The starting design is an antibody Fv with no settled position on its target: modelling cannot place it with confidence on integration host factor subunit alpha from Thermodesulfobacteriota.

Target: MTLTKADIVEKVYAAHGRMTRIQAVEAVEAFLRLSKSTLIEGSNLRLSGFGKFNIRDKNPRRGRNPKTGDDLTLDARRVVTFKPSGKLKAKINEGS

Starting design: VH: QVQLQQSDAELVKPGASVKISCKASGYTFTDHEMHWVKQKPEQGLEWIGYITPDDGFTKYNEKFKGKATLTADKSSSTAYMQLNSLTSEDSAVYFCKMGTVYYWGQGTTLTVSS VL: DIVMTQSQKFMSTSLGNRVSVTCKASQNIDDLLAWFQQKPGQSPKTLIYSANRRFSGVPDRFTGSGSGTDFTLTINNVQSEDLAEYFCQQYFNRLLTFGGGTKLEIK

Structures and binding outcomes here all come from computed models of the complex, not from measurement. Numbering runs sequentially along each chain, and binder residues are marked VH or VL.

The first candidate is VH D31R+T52V+D54P, in CDR-H1 and CDR-H2, where the original residues have no reliable contacts. Carrying these mutations, the binder is predicted to bind less well than the start. Its position remains uncertain, so contacts cannot explain why.

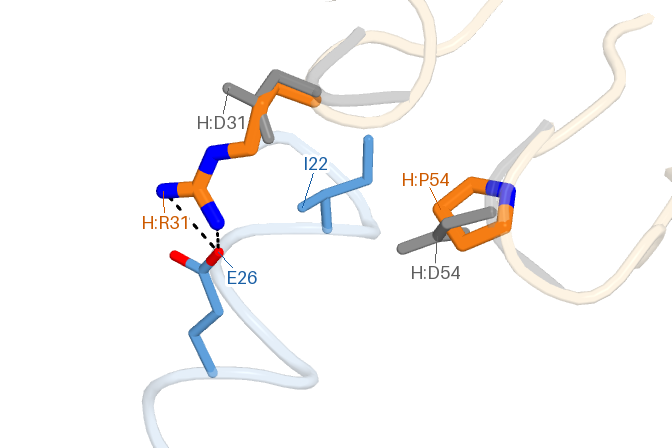
VH D31R and D54P near target Ile22 and Glu26, with the old binder laid onto the new pose, old side chains gray, new ones orange and target residues blue. The close-ups each come from a single predicted structure, whose polar contacts are dashed; the description keeps to bonds found in a majority of the models.

VH T100L replaces a small polar CDR-H3 residue, also without known partners, with a larger hydrophobic one. This sequence is expected to bind more loosely than the start. Again, no dependable pose emerges to interpret.

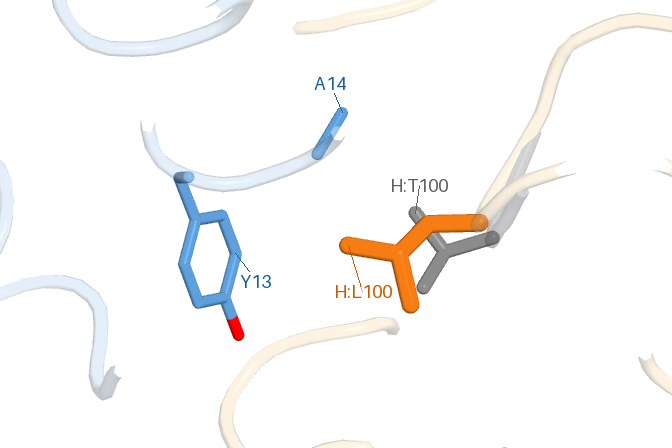
VH T100L near target Tyr13 and Ala14, with the old binder laid onto the new pose.

VL Y49K puts a positive charge in place of a framework tyrosine that has no assignable contacts. According to the prediction, this variant binds far better than the start, and it becomes the working design. The complex now has a defined pose, with VL Lys49 lying against Glu41, in a target helix, and forming a salt bridge with it. That charge pair plausibly anchors the Fv.

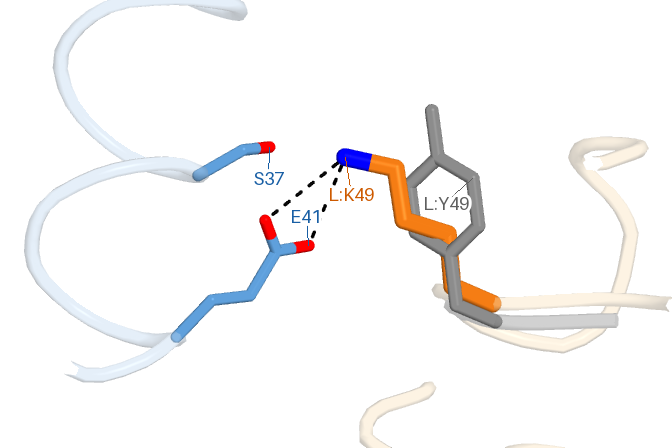
VL Y49K with target Ser37 and Glu41.

Next comes VH Y50D+Y102H. In CDR-H2, VH Tyr50 hydrogen-bonds to Asp57 on a target strand, while in CDR-H3, VH Tyr102 packs and hydrogen-bonds with target Glu41. With these mutations, modelled binding is impaired relative to the working design. The histidine keeps the tyrosine's contacts, but the aspartate brings a negative charge close to Asp57. Repulsion is a likely cause, though VL Arg94 gains a salt bridge to Asp57 while losing its hydrogen bond to the target Ile40 backbone.

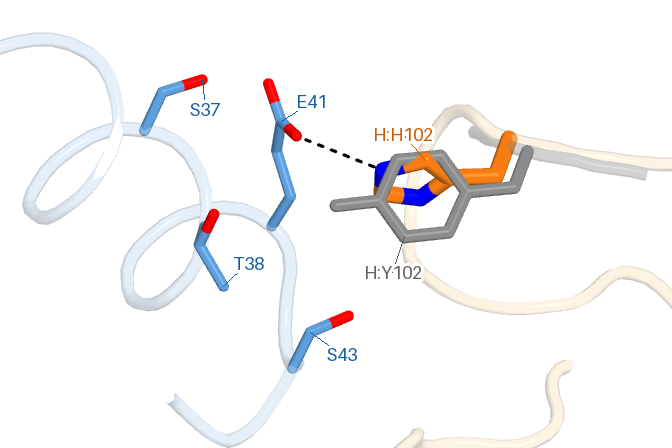
VH Y102H with target Ser37, Thr38, Glu41 and Ser43.

VH Y50F+V101L removes the hydroxyl that bonds to target Asp57 and enlarges a CDR-H3 valine resting on target Glu41. The resulting sequence is predicted to bind more loosely than the working design. The leucine still rests on Glu41, whereas the phenylalanine only grazes Asp57. The missing hydrogen bond may be responsible, although the added bulk could also contribute.

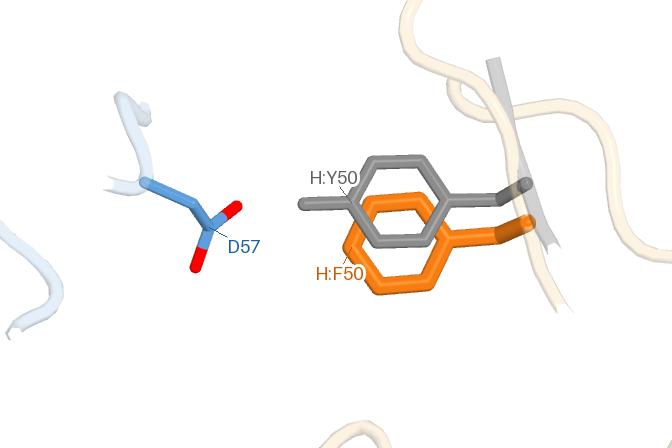
VH Y50F with target Asp57.

VH Y50H+D54S+Y102F alters the same tyrosines that bond to target Asp57 and Glu41, plus an aspartate salt-bridged to target Arg56. According to the prediction, this variant binds far worse than the working design. The Fv no longer settles into a reliable pose. Disturbing several polar contacts together may be too much, but no single mutation can be blamed.

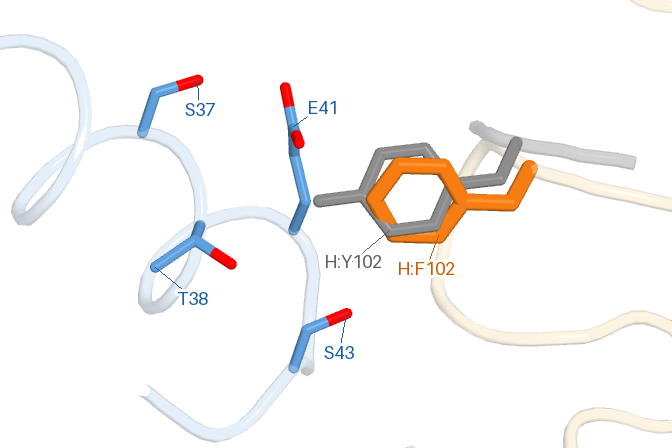
VH Y102F with target Ser37, Thr38, Glu41 and Ser43.

VH E33Q+F57Y+G99A spans the heavy-chain CDRs. VH Glu33 lies against Gly42 in a target loop, bonded backbone to backbone; VH Phe57 packs on target Asp57; and VH Gly99 brushes target Glu41. Carrying these mutations, the binder is improved in predicted binding, and all are carried forward. The glutamine preserves the Gly42 contacts, the tyrosine adds packing and a hydrogen bond with target Asn59, and the alanine lightly touches Glu41, Gly42 and Ser43. The new hydroxyl may help, as may shedding a negative charge near an acidic patch, but their effects are not separated.

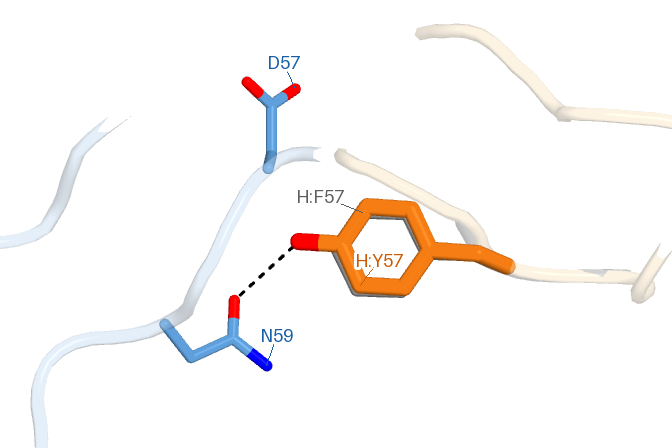
VH F57Y with target Asp57 and Asn59.

VH Y102K changes a tyrosine that now packs and hydrogen-bonds with both target Glu41 and Ser43. This sequence is expected to bind about as tightly as the working design, which stays as it is. The lysine keeps only the Ser43 hydrogen bond and forms no salt bridge with Glu41. The ring's contacts appear to be dispensable.

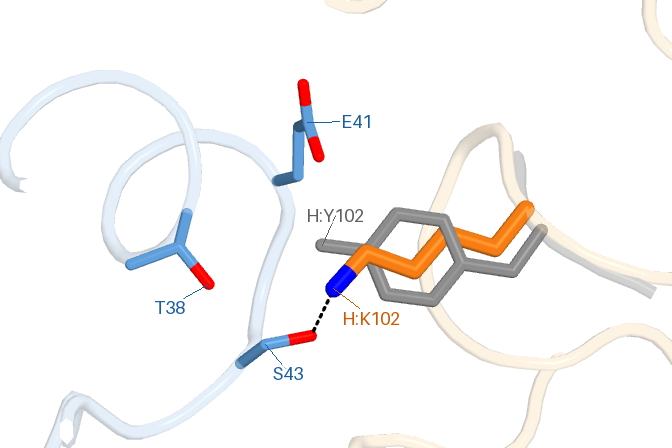
VH Y102K with target Thr38, Glu41 and Ser43.

VH Y102S shrinks that same tyrosine, the partner of Glu41 and Ser43, to a small polar residue. According to the prediction, the variant binds much like the working design, and it is not adopted. The serine scarcely reaches Glu41, but VL Tyr91 now packs there and may compensate. A residue with many contacts is not necessarily essential.

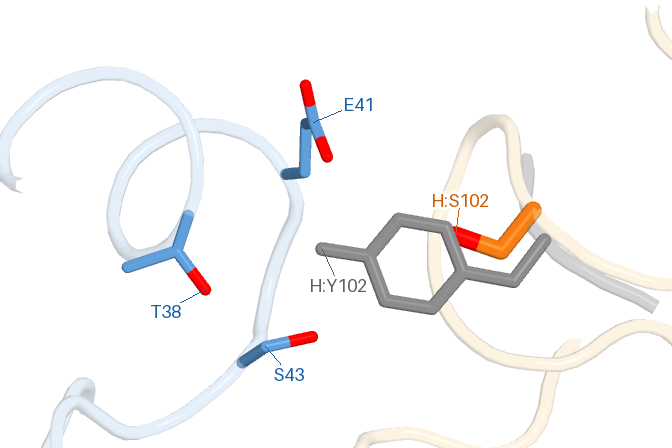
VH Y102S with target Thr38, Glu41 and Ser43.

VH Y57R replaces the tyrosine that packs on target Asp57 and Asn59 and hydrogen-bonds to the latter. With this mutation, computed binding is essentially unchanged, and the tyrosine stays. The arginine only skims target Arg56, and VH Asp31 loses a hydrogen bond to target Asn44. The contacts do not explain why these losses cost so little, but the result cautions against crediting the earlier gain to the tyrosine alone.

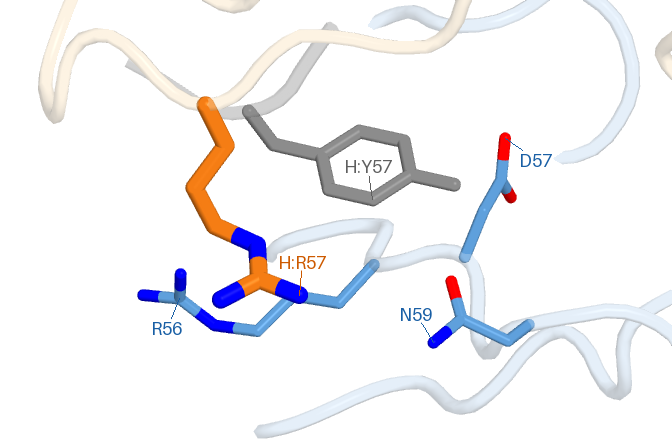
VH Y57R with target Arg56, Asp57 and Asn59.

VL L32T+F92I trims a CDR-L1 leucine that packs on target Ile40 and a CDR-L3 phenylalanine whose backbone hydrogen-bonds to target Arg78. This sequence is predicted to bind more tightly and becomes the working design. Both new residues make only glancing contact with Ile40. Elsewhere, VL Tyr91 packs on Glu41, and VH Lys59 packs on Asp57 and takes over the Asn59 hydrogen bond from VH Tyr57, while VH Asp31 loses a salt bridge to target Lys52. The smaller side chains may let the Fv seat itself more favorably.

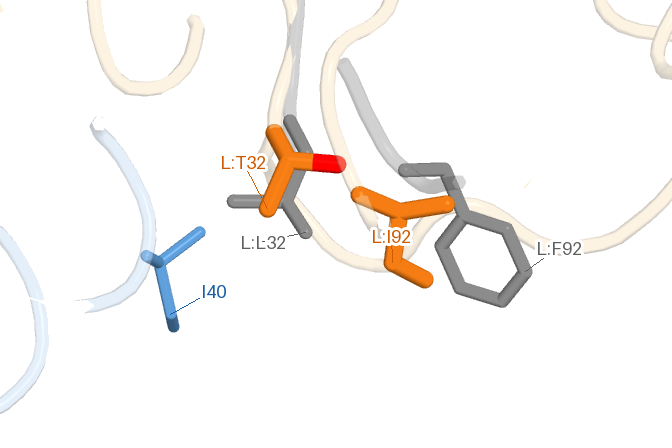
VL L32T and F92I with target Ile40.

VH Y102N + VL Y91M replaces the VH tyrosine contacting target Glu41 and Ser43 and the CDR-L3 tyrosine packed on Ile40 and Glu41. According to the prediction, this variant binds worse than the working design. Neither replacement does more than brush Glu41, and contacts around target Lys52 and Arg56 rearrange. Since serine was tolerated at VH 102 when VL Tyr91 packed on Glu41, the cost may come from losing VL Tyr91, or both rings together.

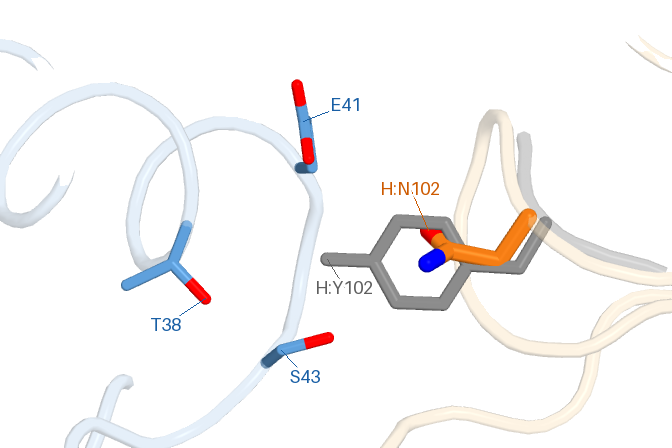
VH Y102N with target Thr38, Glu41 and Ser43.

VH D31Y + VL R94H changes charged residues. VH Asp31 packs and hydrogen-bonds with target Asn44 and forms a salt bridge with target Arg46. VL Arg94, in CDR-L3, pairs with Asp57, hydrogen-bonds to the Ile40 backbone and packs on Gly42, Ile55 and Asp57, despite the like charge of target Arg78 nearby. Carrying these mutations, the binder is severely impaired in predicted binding relative to the working design. The tyrosine keeps the backbone bond to Asn44 and leans on Arg46, while the histidine merely packs on Asp57. Lost charge pairing probably accounts for much of the drop.

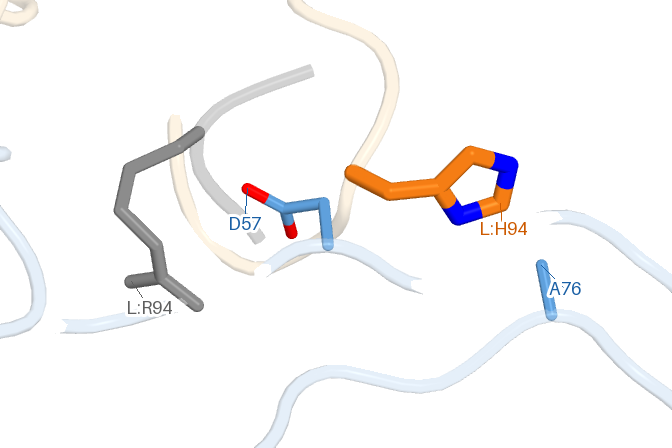
VL R94H near target Asp57 and Ala76, with the old binder laid onto the new pose.

VL R94M changes only that arginine, the partner of target Asp57 and the Ile40 backbone. This sequence is expected to bind more loosely than the working design. Methionine retains just the packing on Asp57. A long side chain is apparently insufficient without arginine's charged, hydrogen-bonding tip.

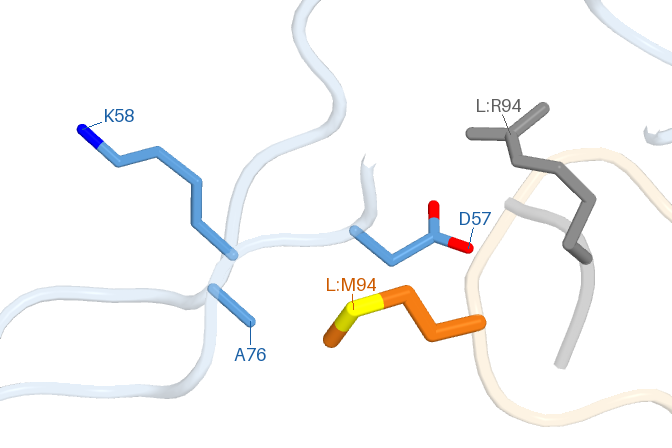
VL R94M near target Asp57, Lys58 and Ala76, with the old binder laid onto the new pose.

VH D31L+D55N neutralizes the aspartate contacting target Asn44 and Arg46 and a CDR-H2 aspartate salt-bridged to target Arg56. According to the prediction, this variant binds worse than the working design. The leucine keeps the backbone bond to Asn44 and packs on Arg46, but the asparagine finds no stable partner, and VH Lys59 loses its hold on Asp57 and Asn59. These target arginines seem to prefer acidic partners, though the mutations' separate costs are unknown.

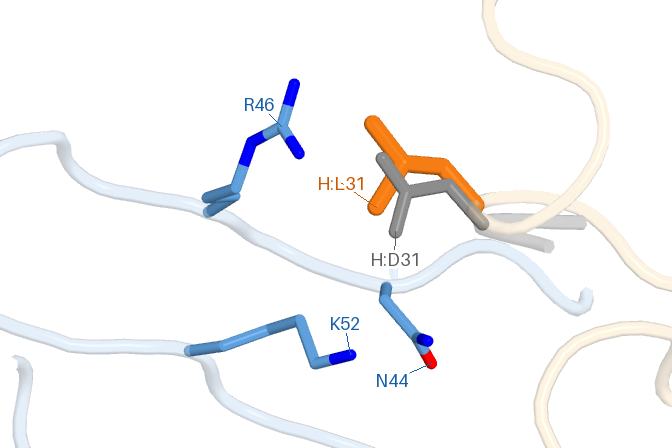
VH D31L with target Asn44, Arg46 and Lys52.

The best design overall combines VH E33Q+F57Y+G99A with VL L32T+Y49K+F92I. It has a confidently modelled interface and is predicted to bind far better than the start.

Final design: VH: QVQLQQSDAELVKPGASVKISCKASGYTFTDHQMHWVKQKPEQGLEWIGYITPDDGYTKYNEKFKGKATLTADKSSSTAYMQLNSLTSEDSAVYFCKMATVYYWGQGTTLTVSS VL: DIVMTQSQKFMSTSLGNRVSVTCKASQNIDDTLAWFQQKPGQSPKTLIKSANRRFSGVPDRFTGSGSGTDFTLTINNVQSEDLAEYFCQQYINRLLTFGGGTKLEIK

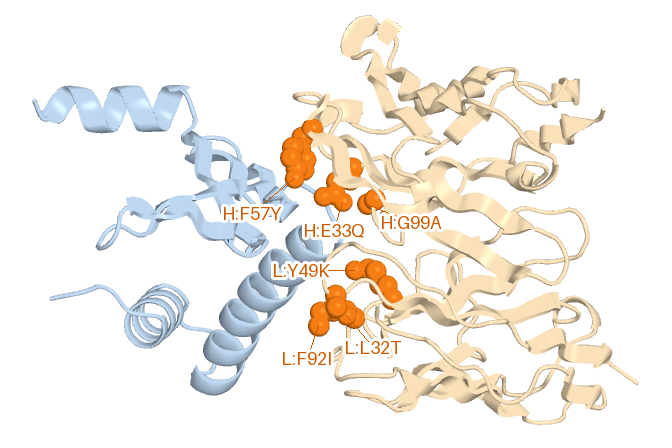
The final complex, with the target pale blue, the binder pale orange and side chains that differ from the start shown as orange spheres.

Against this target, the predictions favor matched charges and well-placed hydrogen bonds. The clearest evidence, from single mutations, is for lysine at VL 49 facing target Glu41 and arginine at VL 94 facing target Asp57. Glu41 is further enclosed by VH Thr100, VH Val101 and VL Tyr91, while backbone hydrogen bonds from VH 31 and 33 hold the target's Gly42–Asn44 loop.

Combined mutations give less certain support to tyrosine at VH 50, bonding to Asp57; aspartates at VH 31, 54 and 55, facing target Arg46, Lys52 and Arg56; and smaller side chains at VL 32 and 92, beside Ile40. VH 57 and 102 tolerate the substitutions made there singly. The models argue against placing a negative charge beside Asp57, exchanging salt bridges for neutral packing, or removing the aromatic rings at VH 102 and VL 91 together.